User: The target is a carboxymuconolactone decarboxylase family protein from Methylophilus.

Target sequence: MTPRLAFWELSPELMASYTALNHQLEKSTLGKPFIELINLRVSHINGCAYCLGIHAKSLRAAGESNSRIDQLGGWQVSDQYTEKERAALAWTDAVTNIVTSGTPDDVFNALKTHFTDQEISDLTFAIITMNALNRLGISMRK

Starting antibody Fv, each chain numbered sequentially: VH: QVQLVQSGAEVRKPGASVKVSCKASGDTYGDLDISWVRQAPGQGLEWMGGIYHLFDMKNYAQAFQGRVTITANESTSTAYMELSSLRSEDTAIYYCAREEYKVDAFLYWGAGTLVTVSS VL: DIQMTQSPSTLSASIGDRVTITCRASEGIDDYLAWYQQKPGKAPKLLIYKASSLQSGAPSRFSGSGSGTDFTLTISSLQPDDFATYYCQQSFALPYTFGGGTKLEIK

Modelled complex:
Amino acid sequence: MTPRLAFWELSPELMASYTALNHQLEKSTLGKPFIELINLRVSHINGCAYCLGIHAKSLRAAGESNSRIDQLGGWQVSDQYTEKERAALAWTDAVTNIVTSGTPDDVFNALKTHFTDQEISDLTFAIITMNALNRLGISMRK
Amino acid sequence: QVQLVQSGAEVRKPGASVKVSCKASGDTYGDLDISWVRQAPGQGLEWMGGIYHLFDMKNYAQAFQGRVTITANESTSTAYMELSSLRSEDTAIYYCAREEYKVDAFLYWGAGTLVTVSS
Amino acid sequence: DIQMTQSPSTLSASIGDRVTITCRASEGIDDYLAWYQQKPGKAPKLLIYKASSLQSGAPSRFSGSGSGTDFTLTISSLQPDDFATYYCQQSFALPYTFGGGTKLEIK
């Protein structure tokens, strides 16, 4: 399958900026495995097949269980996730679906029990960045 | 256990290009982030750039911007570094190296590829 | 770009000596600092990661310390195998940068 455009070759300086941003996100106290879980959830919502493959593979390499990876699409009714993870997943869904969700106050406030203000900011950047990369991947048929 | 196997030594004339390969073997799952580091004779280590698994995202050191192209083929687990407009100063050993996320450092190194640029 | 200033550039020492090599970053890099050992004709080898963590297989006589901008590699009692060139490298921000190296020679 051939992509519509090889955007990573055509816009190398723009891609370098995403590389630098992603590098900084990986230093967050949230931790790379946690961010990869969020990235997988964003990719499920947006339907980015390429990103789903990458993030599921990354989570398995980091020791994530198959049941947690497989059940992520049903996280709301699964017993596989902690309250901290549920708060982050709810925020992930709200930010990804921002046009319809409006990012409700109760969803945002639930984060404060589990995360510092900096971690909430980092989480939001991670969600936004993965949404941007999903859009590139999907629109260009990567 | 990751192994990085590099292509053999190259000789080129000034103005030519050279393309060096780096095949990753062993663990081919997870993130494959490959960087290229060069070392001229008697000199220190110099990071040239890297390619990151997601979307083949790249970043290049400013000194090499416009002359270096780093690519990867996921199906063969091979990264490539191409350096164009070669000068005698580009005579060096070119290493590929891989970061390990838990370590935030280059844990795995290729043996190096000598590139000689001479008239 | 984050500049890494390594000193000394050359160090002469005897077997059994305590050796200290320093590395200074031009801006804060937290603990994203690695130390490599390189012998002639060989690829660099990771010794210390995250400023102070000893890599598996590295001798316990090697230790690293520091955070922010000032970092130190220490060899508690120099052995014949330790005569090599040592490099620091920051992994905090792209582009990655190395120190200029410290060549450790037999006195």

All structures, and all verdicts on whether binding rises, falls or holds, are computed rather than measured.

What does heavy-chain N59P do?

Advisor: Asn59, in CDR-H2, only grazes target Ala16 and Thr19. The mutant is predicted to bind far worse, and no reliable binding arrangement emerges. With so little contact at stake, proline probably distorts the backbone.

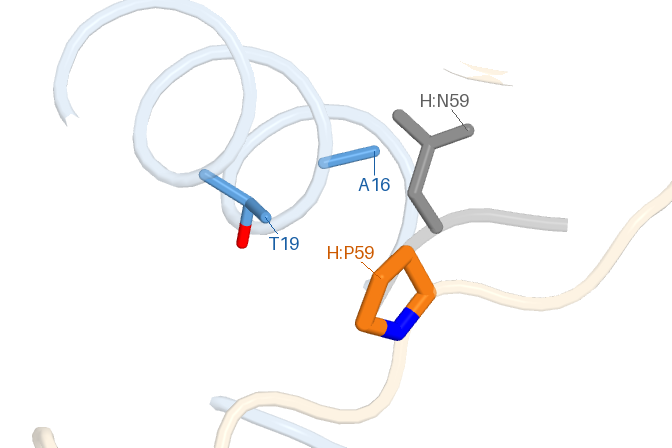
Heavy-chain N59P near target Ala16 and Thr19, with the old side chain gray, the new one orange and target residues blue. Here and below, any dashes link polar atoms that lie close in one sampled model; the discussion ignores those that don't recur across predictions.

User: And heavy-chain D56F?

Advisor: Asp56, in the same loop, brushes target Trp8. The mutation is predicted to boost binding and enters the working design. Phe56 rests against Trp8, whose aromatic ring likely suits it better than a carboxylate.

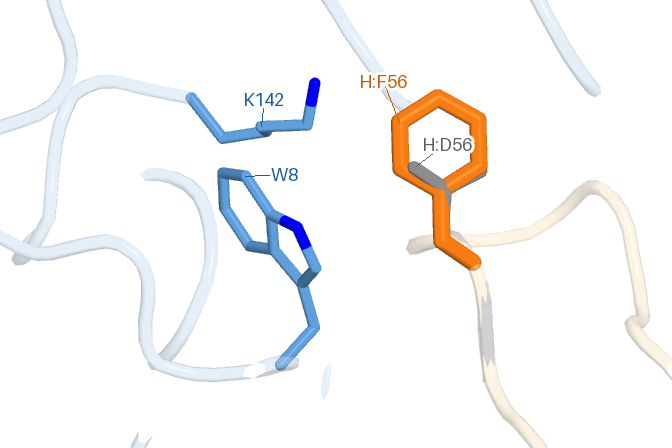
Heavy-chain D56F with target Trp8 and Lys142.

User: What about heavy-chain L54T + light-chain Y96H?

Advisor: Leu54 in CDR-H2 lies against target Ile54, while Tyr96 in CDR-L3 contacts and hydrogen-bonds to target His23. The pair comes out far behind in the prediction. Thr54 merely skims target Asn22, Ile54, His55 and Leu133, and His96 hardly reaches His23. Both smaller side chains lose packing, so either could be responsible.

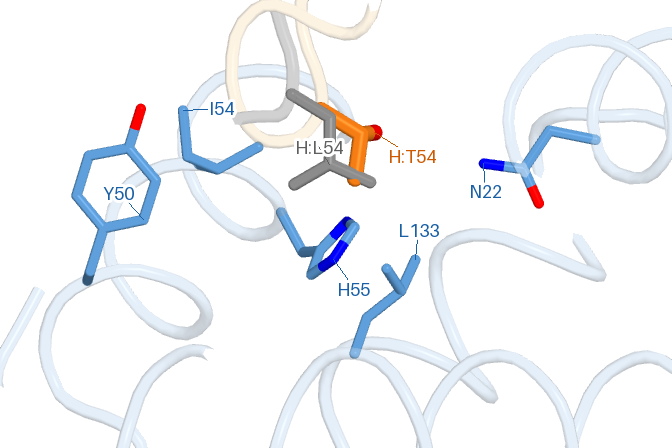
Heavy-chain L54T with target Asn22, Ile54, His55 and Leu133.

User: How does light-chain L94P fare?

Advisor: Leu94, in CDR-L3, sits against target Thr19 and His23. Proline is predicted to diminish binding sharply. It keeps only the His23 contact, and its rigid ring may also strain the loop.

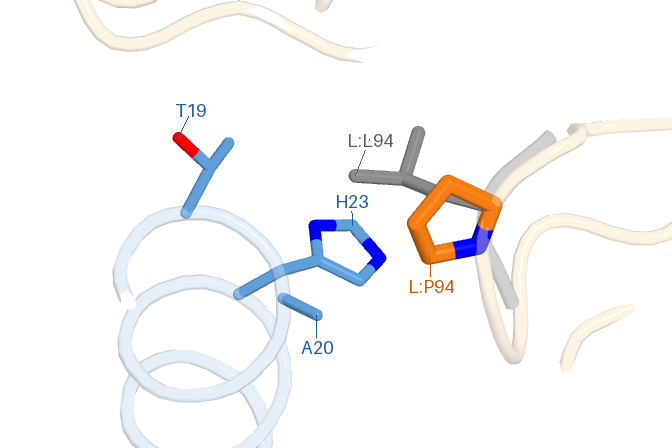
Light-chain L94P with target Thr19, Ala20 and His23.

User: Take heavy-chain Y101F + light-chain Y32F + light-chain A93S.

Advisor: Tyr101 in CDR-H3 lies on target Lys32 and Pro33, hydrogen-bonding to the Lys32 backbone. Tyr32 in CDR-L1 leans on target Lys27, and Ala93 in CDR-L3 grazes target His23 and Gln24. The trio comes out ahead in the prediction and becomes the working design.

Phe101 retains both neighbours, bonds to Lys32 through its own backbone and adds target Glu36 and Ala62. Heavy-chain Lys102 also reaches Ala62, and heavy-chain Met57 gains target Leu133. The light-chain substitutions keep their contacts, though light-chain Tyr96 loses its hydrogen bond. Closer CDR-H3 packing may explain the gain, but no mutation is isolated.

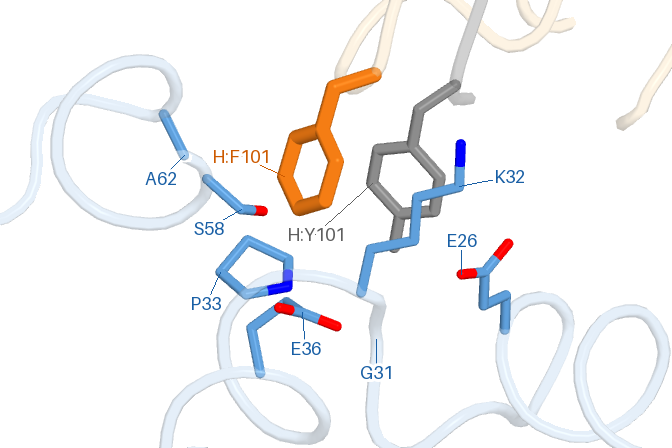
Heavy-chain Y101F with target Lys32, Pro33, Glu36 and Ala62.

User: What happens with heavy-chain K58S?

Advisor: Lys58, in CDR-H2, lightly touches target Ala16 and Thr19. Predicted binding is about the same, so lysine stays. Ser58 hydrogen-bonds to Thr19 through its backbone, which suggests the long side chain contributes little.

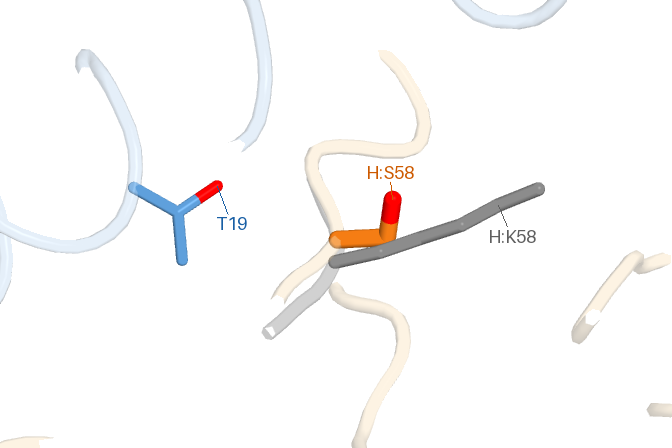
Heavy-chain K58S with target Thr19.

User: And heavy-chain F55P + light-chain S91E + light-chain L94T?

Advisor: Phe55 in CDR-H2 nestles among target Phe7, Tyr50, Cys51, Leu133, Gly137 and Lys142, its backbone hydrogen-bonded to Tyr50. In CDR-L3, the Ser91 backbone bonds to target Lys27, and Leu94 contacts target His23. This variant is predicted to bind far worse, with no dependable placement on the target. Emptying the largely nonpolar Phe55 pocket is a plausible cause, though the other mutations may contribute.

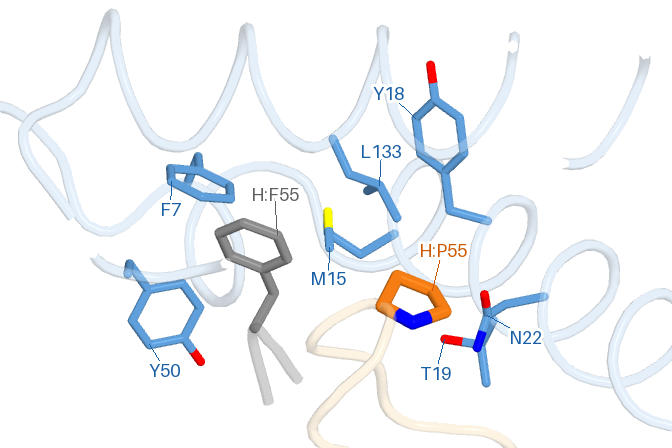
Heavy-chain F55P, overlaid on the working design's pose, with target Phe7, Met15, Tyr50 and Leu133.

User: What about heavy-chain F55Y + K102M?

Advisor: Phe55 fills that pocket, and Lys102 in CDR-H3 touches target Ala62 and hydrogen-bonds to its backbone. Together the mutations are predicted to diminish binding. Tyr55 trades the pocket contacts for target Ile54, Met102 moves onto target Pro33, and heavy-chain Met57 loses target Met15 and Tyr18. The pocket may not accommodate a hydroxyl, although the lost Lys102 bond could matter too.

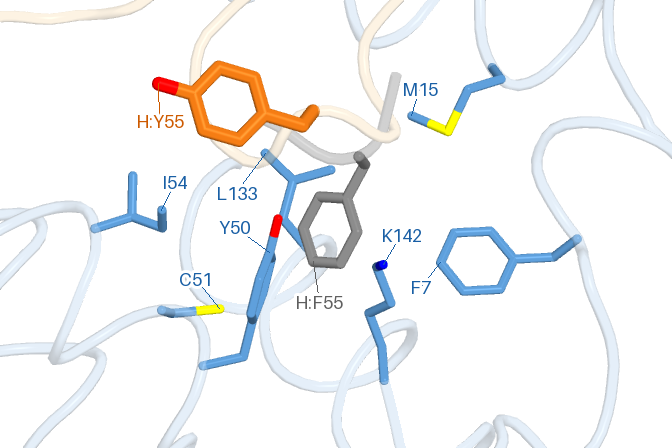
Heavy-chain F55Y with target Phe7, Tyr50, Ile54 and Leu133.

User: How about light-chain S93L?

Advisor: Ser93 only skims target His23 and Gln24. The prediction is essentially level, and serine is kept. Leucine makes the same glancing contacts, so its extra bulk apparently finds nothing to fill.

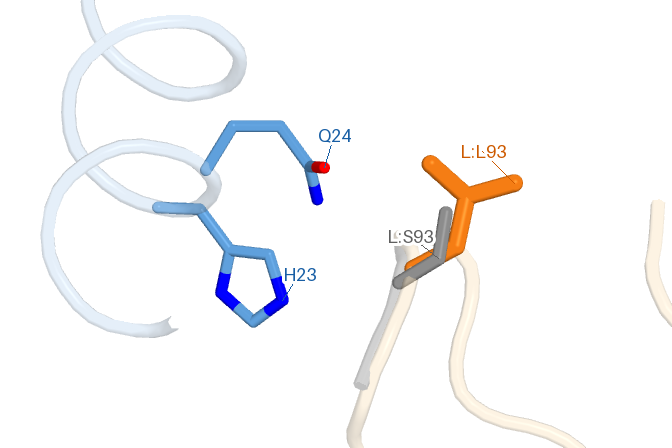
Light-chain S93L with target His23 and Gln24.

User: What of heavy-chain F55M + heavy-chain K58D + light-chain S93T?

Advisor: Phe55 occupies the pocket, Lys58 grazes target Ala16 and Thr19, and Ser93 grazes target His23 and Gln24. The combination falls far behind in the prediction. Met55 holds only target Leu133, Asp58 has no lasting contact, and Thr93 behaves like serine. Since the latter positions tolerated other substitutions, the missing ring is the leading suspect, though the new negative charge might also hurt.

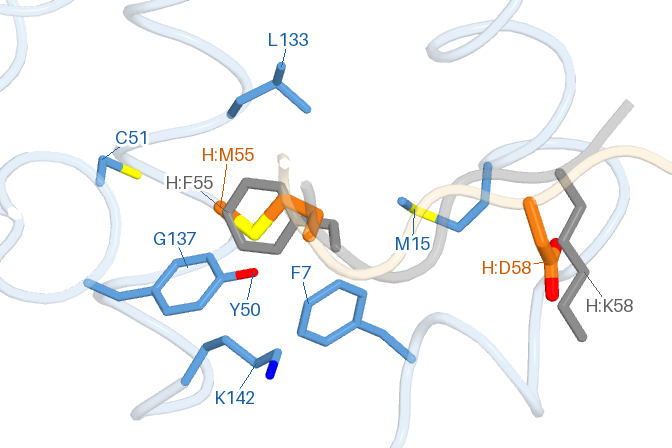
Heavy-chain F55M + K58D with target Phe7, Tyr50, Cys51 and Leu133.

User: And heavy-chain F55P + light-chain F32Y + light-chain F92I?

Advisor: Phe55 sits in its pocket and Phe32 on target Lys27. Phe92 in CDR-L3 also covers Lys27, with backbone hydrogen bonds to target His23 and Gln24. Binding is predicted to be much worse. The antibody shifts on the target, Pro55 retains only target Tyr50, and Tyr32 and Ile92 scarcely reach Lys27. Loosened packing by both chains probably accounts for the drop.

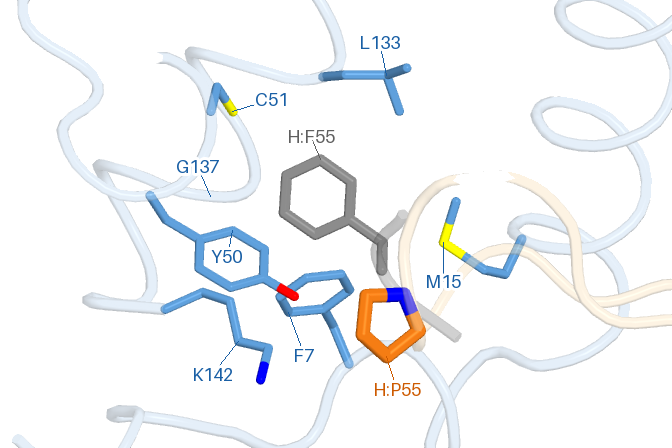
Heavy-chain F55P with target Phe7, Tyr50, Cys51 and Leu133.

User: Consider heavy-chain N59D + heavy-chain D104W + light-chain S91Y.

Advisor: Asn59 brushes target Ala16 and Thr19, Asp104 in CDR-H3 forms salt bridges with target Lys27 and Lys32, and the Ser91 backbone bonds to Lys27. This set comes out behind in the prediction. Asp59 still grazes Thr19 and Tyr91 keeps the backbone bond, but Trp104 simply lies against Lys32, and heavy-chain Phe101 loses its hydrogen bond. Giving up the charge pairing is the likeliest cost.

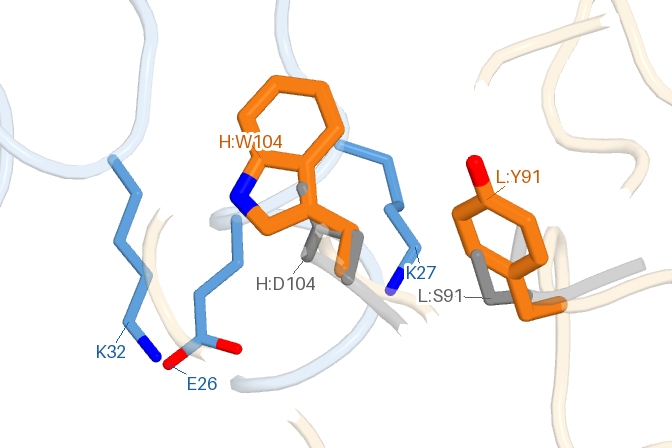
Heavy-chain D104W and light-chain S91Y with target Glu26, Lys27 and Lys32.

User: What does light-chain L94H + Y96H do?

Advisor: Leu94 and Tyr96 both rest on target His23. The double mutant is predicted to bind worse. His94 maintains contact, but His96 again falls short, and light-chain Phe92 loses its bond to target Gln24. Histidine may be too small to replace Tyr96, though it is never tested alone.

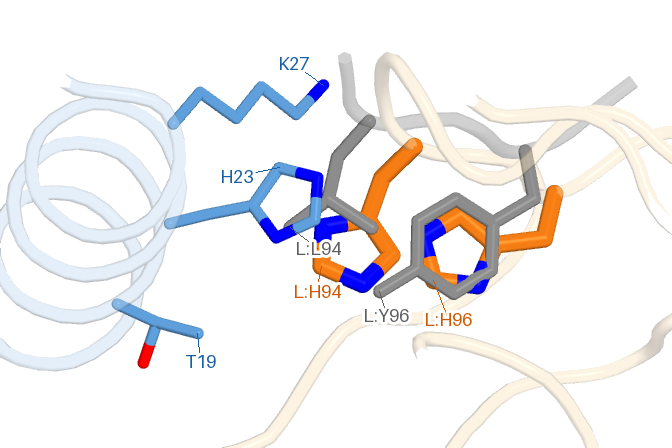
Light-chain L94H + Y96H with target Thr19, His23 and Lys27.

User: And heavy-chain N59G + light-chain F32M?

Advisor: Asn59 lightly contacts target Ala16 and Thr19, while Phe32 leans on target Lys27. These mutations are predicted to diminish binding. Gly59 still skims Thr19, but Met32 makes no consistent contact. A flat ring probably supports the lysine side chain better, and glycine may also loosen the heavy-chain backbone.

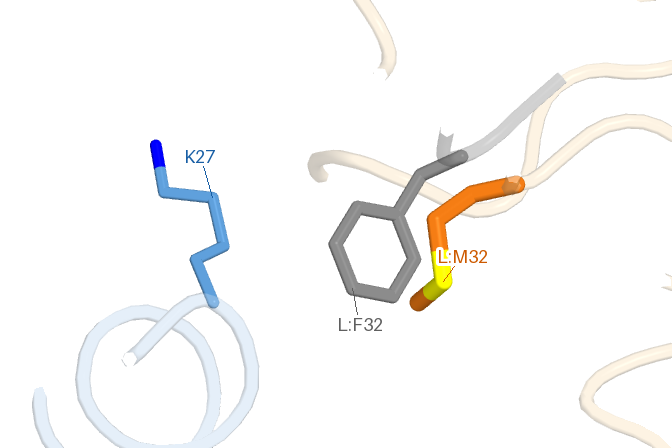
Light-chain F32M with target Lys27.

User: How does heavy-chain G30W + F55Q + K102Y fare?

Advisor: Gly30 in CDR-H1 grazes target Lys57, Phe55 fills the pocket, and Lys102 bonds to target Ala62. The variant comes out behind in the prediction. Trp30 settles on Lys57 and Tyr102 on target Pro33 and Ala62, but Gln55 keeps only the backbone bond to target Tyr50. Heavy-chain Met57 again loses target Met15 and Tyr18. The added aromatic contacts seemingly cannot repay the lost pocket packing.

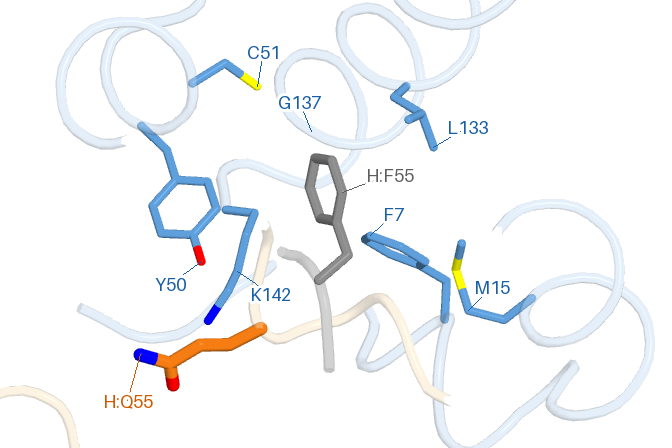
Heavy-chain F55Q with target Phe7, Tyr50, Cys51 and Leu133.

User: What about heavy-chain N59A + V103E?

Advisor: Asn59 brushes target Ala16 and Thr19, and Val103 in CDR-H3 has no persistent target contact. The pair is predicted to boost binding and joins the working design. Ala59 only grazes Thr19, and Glu103 has no stable partner. Heavy-chain Met57 gains target Asn22 and heavy-chain Phe101 gains target Ser58, while heavy-chain Lys102 and light-chain Phe92 each lose a hydrogen bond. The mutated residues' own contacts do not explain the improvement.

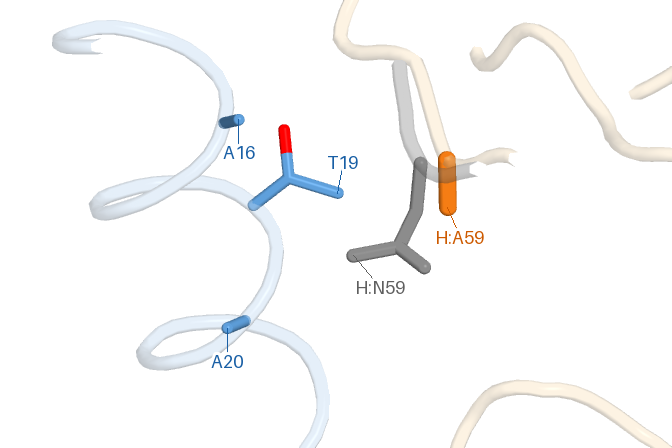
Heavy-chain N59A with target Ala16, Thr19 and Ala20.

User: Which design is best overall, and what does this target want?

Advisor: The best carries heavy-chain D56F + N59A + Y101F + V103E and light-chain Y32F + A93S. It is predicted to bind far better than the start, with a confidently modelled interface.

Final design: VH: QVQLVQSGAEVRKPGASVKVSCKASGDTYGDLDISWVRQAPGQGLEWMGGIYHLFFMKAYAQAFQGRVTITANESTSTAYMELSSLRSEDTAIYYCAREEFKEDAFLYWGAGTLVTVSS VL: DIQMTQSPSTLSASIGDRVTITCRASEGIDDFLAWYQQKPGKAPKLLIYKASSLQSGAPSRFSGSGSGTDFTLTISSLQPDDFATYYCQQSFSLPYTFGGGTKLEIK

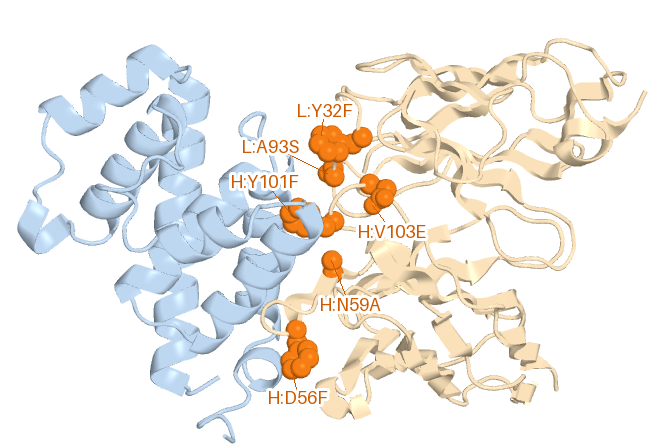
The final complex, with the target pale blue, the antibody pale orange and side chains differing from the start as orange spheres.

The predictions favor a nonpolar CDR-H2. Heavy-chain Phe55 fills the pocket around target Phe7, Tyr50 and Leu133, and every variant replacing it falls behind, though always with other mutations present. Beside it, heavy-chain Leu54 covers target Ile54, Met57 spans target Met15, Tyr18 and Thr19, and Phe56 meets target Trp8, the only gain traced to a single mutation.

Target Lys27 and Lys32 appear to want a negative charge flanked by aromatic rings, supplied by heavy-chain Asp104 and Phe101 and light-chain Phe32 and Phe92. Target His23 seems best served by bulky packing from light-chain Leu94 and Tyr96.

Heavy-chain position 58 and light-chain position 93 show some tolerance. The predictions argue against proline at heavy-chain 59 or light-chain 94, and, less directly, against replacing heavy-chain Phe55, removing the charge of heavy-chain Asp104 or shrinking the side chains around target Ile54, His23 and Lys27.